Q: A lone tryptophan sits in a loop at this site on L-rhamnose mutarotase, from the Terrabacteria group. How does the starting minibinder meet it and its neighbours?

The target sequence is: MKIGLHTRLKPGAEERYEEYHRAVWPEVLEGIRRVGISKYVIFRDGLDLFHFIECDDYDHAIAELARSPLNQKWEAEMAPMTTVAHDFSGKGSDRMSLIFEL

The starting binder, 77 residues long, is: MTIEELLKELEELVEQVRKIIAGSSEVEMFMAIARDLKQKYESGAVKTPEDREELKEDLREMIEVVRNALRRLRAQQ

Predicted structure:
């Protein structure tokens, strides 16, 4: 399944956010793969971030990440830089509608 | 394993990583997580059998994470 997320940066956090993502901790990358995420892409336009994720079961993946101390620590590093963060609660407040796929 | 045994195992593994990559953001992250899990246990916040099992699962996850990091780091030497 394909998932689109919309999150948002604080003004001035753009360079620091990109810097973190040029050198994501290897353990975080492995954790993302372990929960079944096979592709993860982030685009930035101004302060808006658009995440594109491919996985078999996103609700399961997000539930596993939500309880993981490793993911919690990574999210704590991101929190000071965002005004709208990735929603790990399962409510899907960050989810965009998929309206077309070729 | 008990929570105390799992905490000891995690701390020993993190120390082994620290000896290889002291001062890196990776080891600082491992140390911070290990301290947070230990504090959660010692503060008395973990009361129910369900809370205890959740903490054990978190500790087991972090033990595996740090073991994998050790294997990677040793292979790079």
């Amino acid at each position: 399944m394909k998932i689109g997320l919309h999150t948002r940066l604080k003004p001035g956090a753009e360079e620091r956010y990109e810097e973190y993502h040029r050198a994501v901790w290897p353990e975080v990358l492995e954790g993302i793969r372990r929960v079944g995420i096979s592709k993860y892409v982030i685009f930035r336009d101004g302060l808006d971030l658009f995440h594109f994720i491919e996985c078999d079961d996103y609700d399961h993946a997000i539930a596993e990440l939500a309880r993981s101390p490793l993911n919690q620590k990574w999210e704590a590093e991101m929190a000071p830089m965002t005004t709208v963060a990735h929603d790990f609660s399962g409510k899907g407040s960050d989810r965009m509608s998929l309206i077309f796929e070729l | 394993m008990t929570i105390e045994e799992l905490l000891k195992e995690l701390e020993e593994l993190v120390e082994q990583v620290r000896k290889i990559i002291a001062g890196s953001s990776e080891v600082e992250m491992f140390m911070a997580i290990a301290r947070d899990l230990k504090q959660k246990y010692e503060s008395g916040a973990v009361k129910t059998p369900e809370d205890r099992e959740e903490l054990k699962e978190d500790l087991r996850e972090m033990i595996e994470v740090v073991r994998n990091a050790l294997r990677r780091l040793r292979a790079q030497q």

A: Every structure and outcome here reflects a computed view of the interface, not a laboratory measurement. From the binder's second helix, Ser25 hydrogen-bonds to that tryptophan, target Trp25, and Met29 rests against it. The second and third helices together cover target Pro69 and Leu70, and both approach target Glu27.

Q: What happens with phenylalanine in place of Leu10, in the binder's first helix?

A: It brings a large predicted gain, and this mutant becomes the best design so far. Neither side chain keeps steady contact with the target, so direct contacts do not explain the result. The larger aromatic ring may change how the binder's own helices settle together.

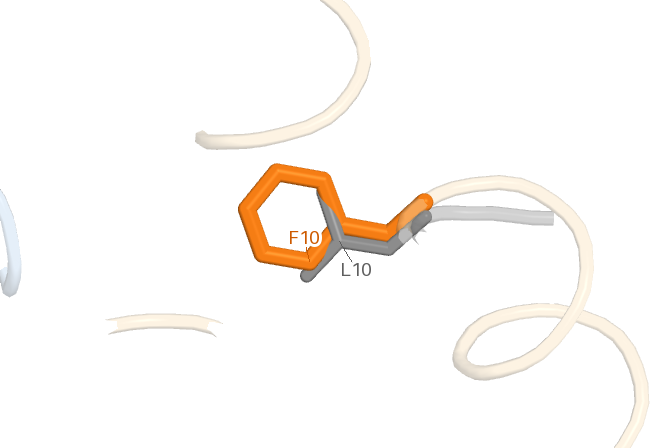
Phenylalanine (orange) in place of binder Leu10 (gray), with no target residue, otherwise shown in blue, near enough to draw. Only one of the repeated predictions is pictured each time, with dashes for its possible hydrogen bonds; the text follows the consensus of the predictions, so the two can differ.

Q: And histidine in place of Met29, in the binder's second helix?

A: Predicted binding is sharply reduced, so methionine stays. Its flexible, nonpolar chain lies against target Trp25, Glu27 and Leu70. The histidine mutant cannot be placed with confidence, which leaves its contacts unknown, but a rigid, polar ring plausibly suits this largely greasy patch less well.

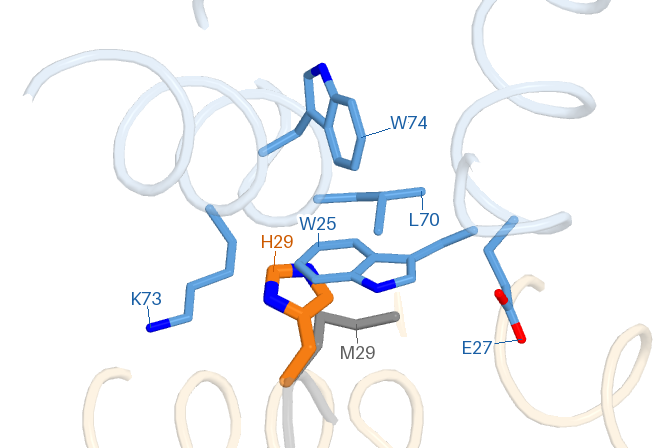
Histidine in place of binder Met29, overlaid on the earlier pose, with target Trp25, Glu27, Leu70, Lys73 and Trp74.

Q: How does tyrosine in place of Glu26, on the same helix, fare?

A: It underperforms badly in silico and is dropped. Binder Glu26 touches target Glu27 despite their shared negative charge, whereas tyrosine removes that repulsion and adds a hydrogen bond. Binder Arg72 also gains a salt bridge to target Glu30. However, binder Ser25 loses its hydrogen bond to target Trp25, and binder Met29 and Ala69 leave target Glu27. The ring may improve one spot while unsettling its surroundings.

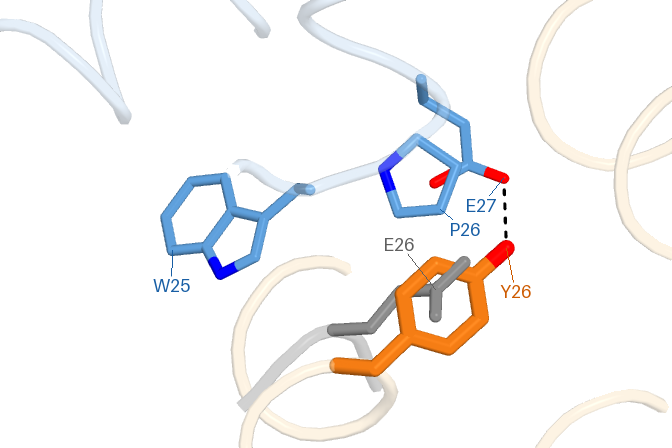
Tyrosine in place of binder Glu26, beside target Trp25, Pro26 and Glu27.

Q: What about valine in place of Ile33, further along that helix?

A: The mutant is far inferior by the score, and isoleucine remains. Isoleucine reaches target Pro69 and Lys73, while valine, one carbon smaller, reaches only Lys73. New salt bridges from binder Asp36 to target Lys73 and from binder Glu61 to target Arg34 apparently cannot replace the nonpolar fit against the proline.

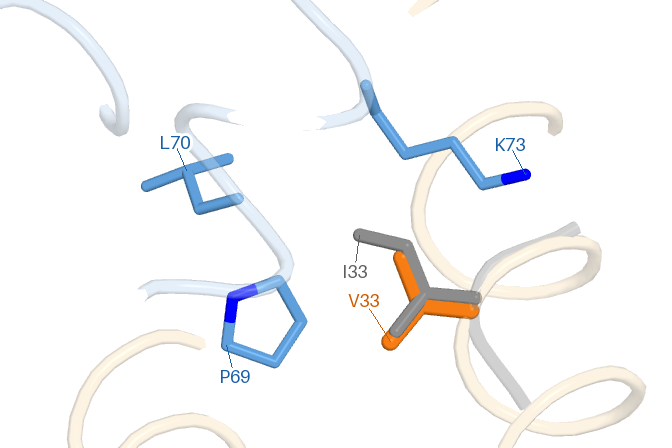
Valine in place of binder Ile33, with target Pro69, Leu70 and Lys73.

Q: In the binder's third helix, what does threonine in place of Asp58 do?

A: It causes a large predicted loss and is not kept. Like aspartate, threonine sits against target Pro69, and it adds a hydrogen bond to target Arg67, while binder Asp36 pairs with target Lys73. But binder Glu61 loses its hydrogen bond and packing with target Ser68, which may be the greater cost.

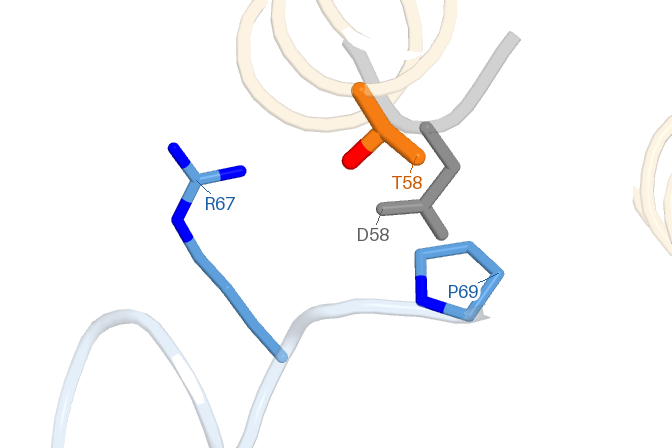
Threonine in place of binder Asp58, near target Arg67 and Pro69.

Q: And tyrosine in place of Ala69, also in the binder's third helix?

A: This mutant is predicted to bind much more weakly, so alanine stays. Its methyl group fits against target Glu27. With tyrosine there is no reliable arrangement to inspect, though the ring may simply be too big for the space.

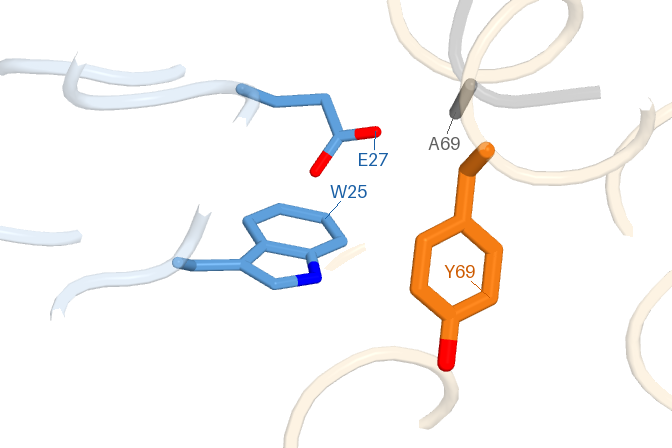
Tyrosine in place of binder Ala69, with target Trp25 and Glu27.

Q: What comes of tryptophan in place of the binder's Asp58?

A: Predicted binding is greatly reduced, and aspartate is retained. Tryptophan spreads beyond target Pro69 onto Arg67 and Ser68, and the binder's second helix gains contacts with target Trp25 and Lys73. Yet binder Met62 leaves target Pro69, and binder Glu61 again lets go of target Ser68. Since threonine shares that second loss, disturbing the neighbours may matter more than adding contact.

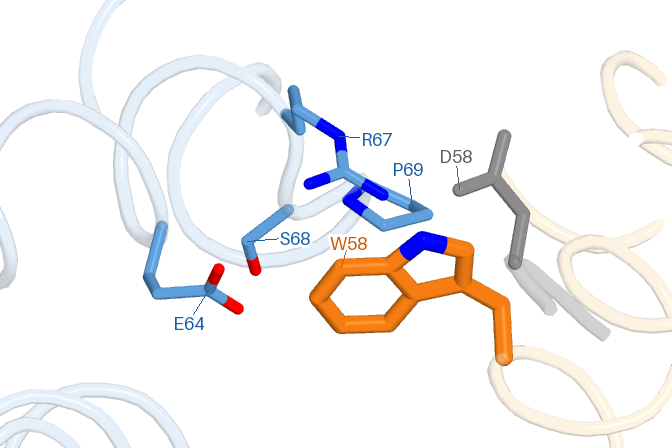
Tryptophan in place of binder Asp58, with target Glu64, Arg67, Ser68 and Pro69.

Q: How about arginine in place of Asn68, in the binder's third helix?

A: It outperforms in silico and joins Phe10 in the best design so far. Asparagine only grazes target Glu30, whereas the longer, positively charged arginine forms a salt bridge with it. Arginine also lies against target Arg34, and the bridge and packing seem to outweigh the closeness of those like charges.

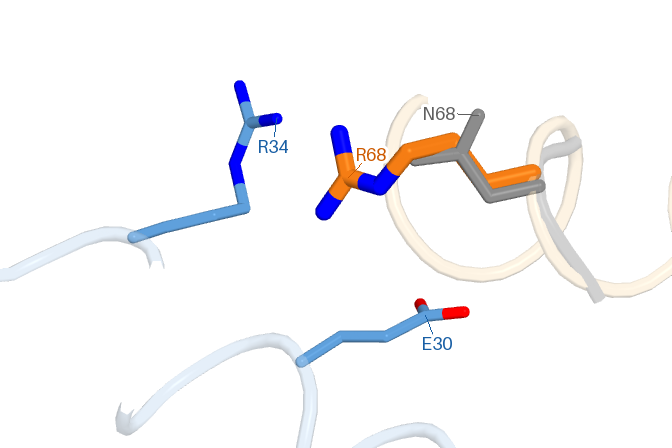
Arginine in place of binder Asn68, beside target Glu30 and Arg34.

Q: What does lysine in place of that Arg68 do?

A: The result is a predicted loss, so arginine stays. Lysine keeps the positive charge but scarcely meets target Glu30 and no longer rests on target Arg34. Binder Met62 also loses target Leu70. Charge alone seems insufficient without arginine's reach and broad, flat tip.

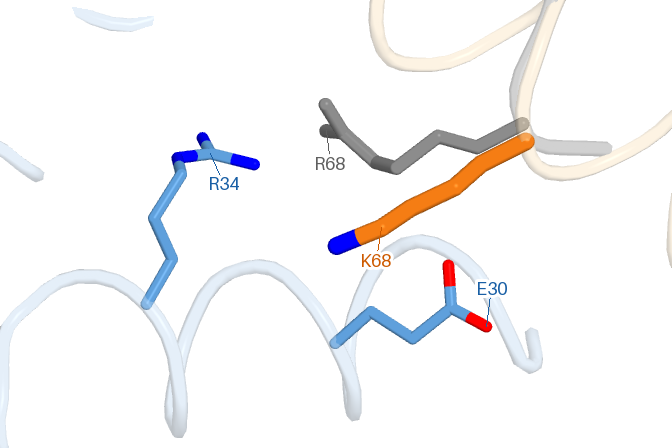
Lysine in place of binder Arg68, beside target Glu30 and Arg34.

Q: And histidine in place of Phe30, in the binder's second helix?

A: Predicted binding is essentially unchanged, and phenylalanine is kept. Either ring lies against target Glu27. Histidine adds a hydrogen bond to it, which may only repay the cost of taking polar groups out of water.

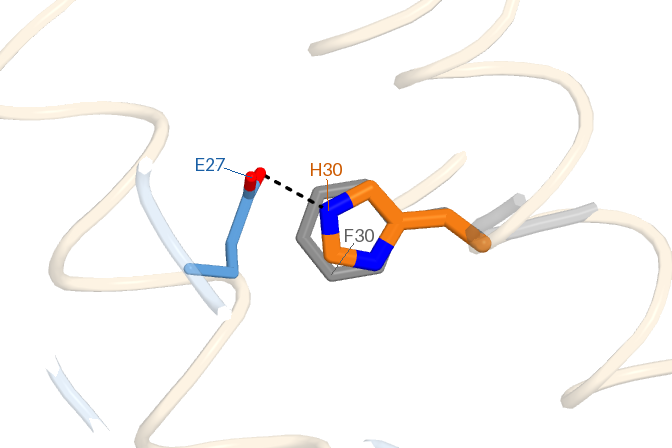
Histidine in place of binder Phe30, next to target Glu27.

Q: What happens with glycine in place of the binder's Asp58?

A: The two are about level by the score, so aspartate remains. In the best design so far, it forms a salt bridge with target Arg67 and touches target Pro69, while glycine merely brushes the proline. The side chain thus looks dispensable. Threonine and tryptophan may suffer from their branching or bulk, although those mutants also lack binder Arg68.

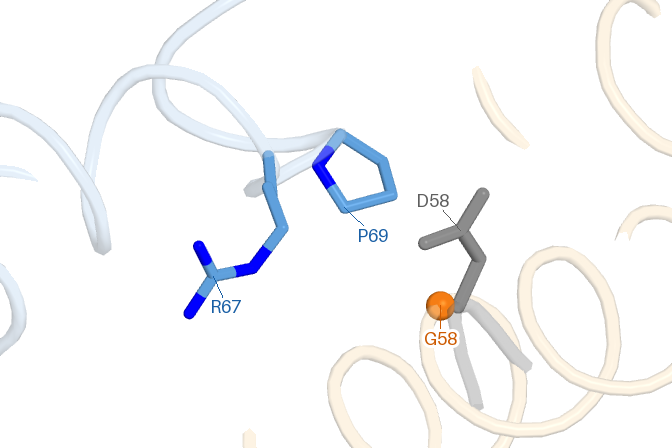
Glycine in place of binder Asp58, near target Arg67 and Pro69.

Q: How does threonine in place of Val66, in the binder's third helix, fare?

A: It makes little difference in silico and is not carried forward. Neither residue has lasting contact with the target, and their shapes are similar. Binder Met62 slips off target Leu70 without evident cost, so that loss alone probably does not explain the lysine result.

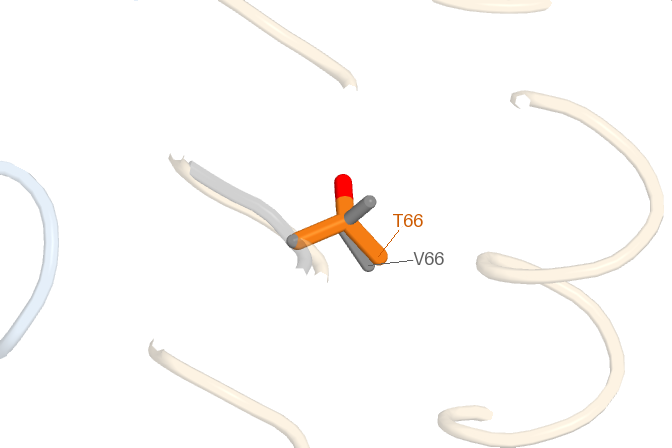
Threonine in place of binder Val66, with no target residue near enough to draw.

Q: What about histidine in place of the binder's Arg68?

A: That mutant is predicted to bind more weakly, and arginine is retained. The shorter, mostly neutral histidine offers target Glu30 a hydrogen bond instead of a salt bridge, probably a poorer exchange. Its packing with target Arg34 is absent, as is the contact between binder Met62 and target Leu70.

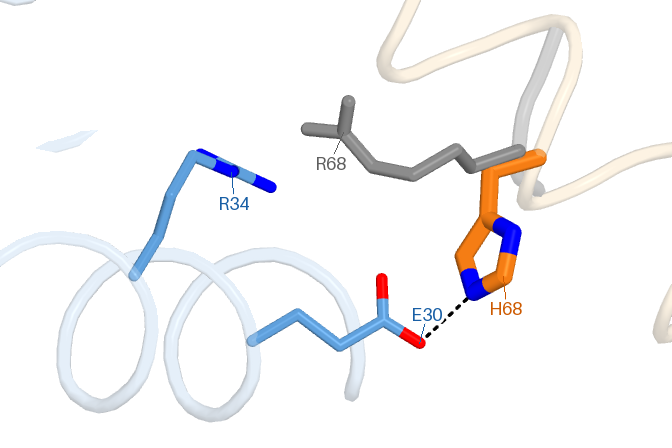
Histidine in place of binder Arg68, beside target Glu30 and Arg34.

Q: And leucine in place of the binder's Ala69?

A: A large predicted loss follows, so alanine stays. Leucine still touches target Glu27, but binder Glu26 and Met29 come away from that residue, and binder Arg72 leaves target Pro26. Met29 picks up target Lys73 instead. Together with the tyrosine result, this suggests that bulk here wedges the surfaces apart.

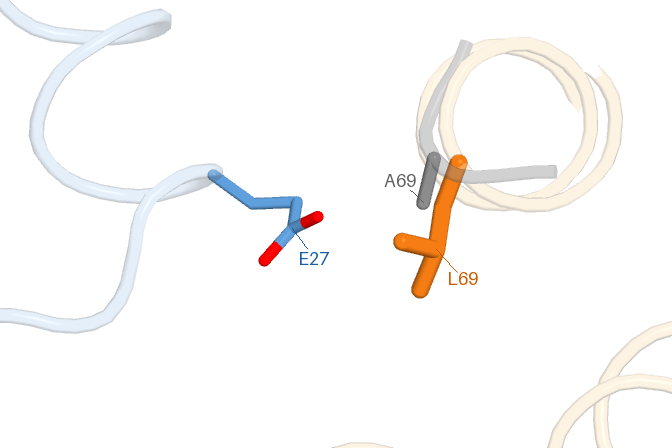
Leucine in place of binder Ala69, next to target Glu27.

Q: What does serine in place of Ala32, in the binder's second helix, do?

A: It leaves predicted binding about the same and is not adopted. Alanine hardly reaches target Lys73, whereas serine touches it and hydrogen-bonds to it, and binder Asp36 adds a salt bridge. Such bonds to a flexible lysine may be worth little when water can serve as well.

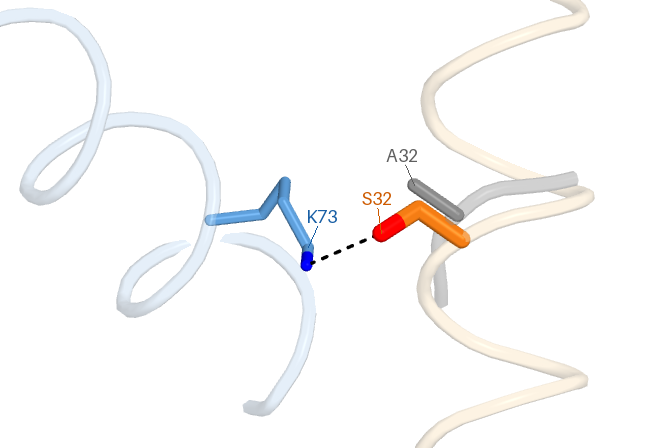
Serine in place of binder Ala32, next to target Lys73.

Q: How about glutamate in place of the binder's Arg68?

A: It is inferior by the score, and arginine stays. Reversing the charge replaces the salt bridge to target Glu30 with neighbouring negative charges, and the packing on target Arg34 disappears. This fits a preference for a long, positive side chain.

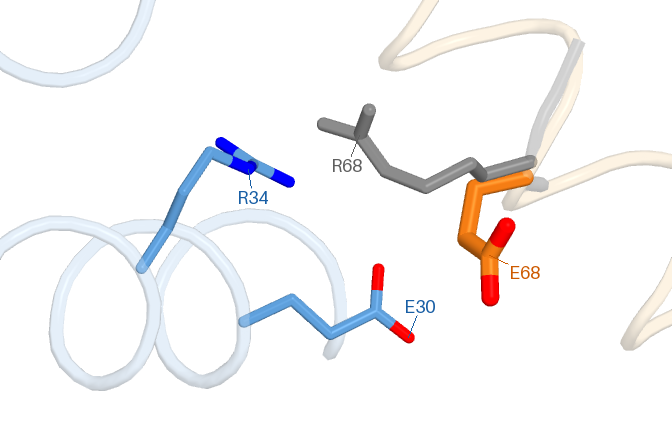
Glutamate in place of binder Arg68, beside target Glu30 and Arg34.

Q: What happens with methionine in place of Arg72, in the binder's third helix?

A: Predicted binding is strongly reduced, so the substitution is dropped. Arginine rests against target Pro26 and forms a salt bridge with target Glu27, while uncharged methionine holds no steady contact. The charge pair likely anchors this end of the helix.

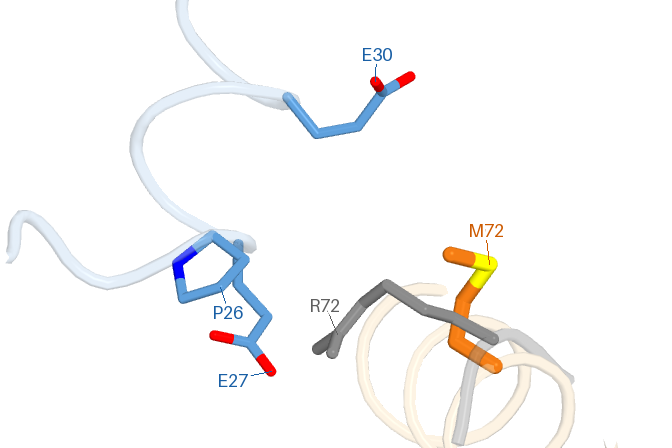
Methionine in place of binder Arg72, with target Pro26, Glu27 and Glu30.

Q: Which design comes out best overall?

A: It is the one with phenylalanine in place of Leu10 and arginine in place of Asn68. It far outperforms the starting binder in silico, and its interface is predicted with confidence.

Its sequence is: MTIEELLKEFEELVEQVRKIIAGSSEVEMFMAIARDLKQKYESGAVKTPEDREELKEDLREMIEVVRRALRRLRAQQ

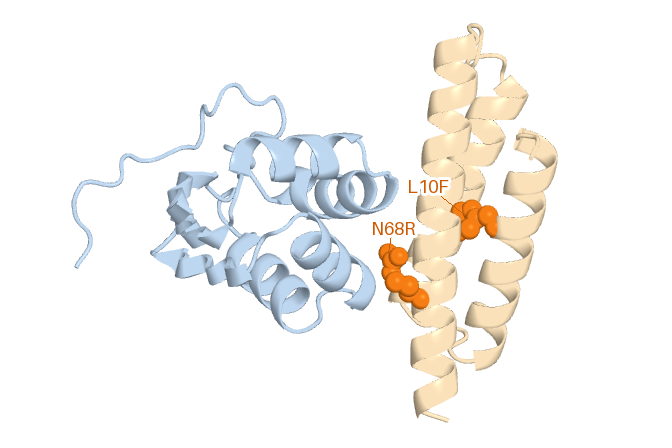
The whole final complex, with the target pale blue, the binder pale orange, and binder Phe10 and Arg68 as orange spheres.

Q: So what does this target want from a binder?

A: The predictions favor a nonpolar centre, with binder Met29 against target Trp25 and Leu70, and binder Ile33 long enough to reach target Pro69. Binder Met62 and Val65 share this patch, though no mutant tests them. Beside it they favor arginines at binder positions 68 and 72, paired with target Glu30 and Glu27 respectively. Away from the interface, they prefer phenylalanine to leucine at binder position 10.

They also favor keeping binder Ala69 small and preserving the hydrogen bonds from binder Ser25 to target Trp25 and from binder Glu61 to target Ser68. On the binder, they argue against histidine at 29, tyrosine at 26, and branching or bulk at 58. Extra hydrogen bonds at binder positions 30 and 32 bring no clear predicted gain, and a new contact seems a poor bargain when it displaces those around it.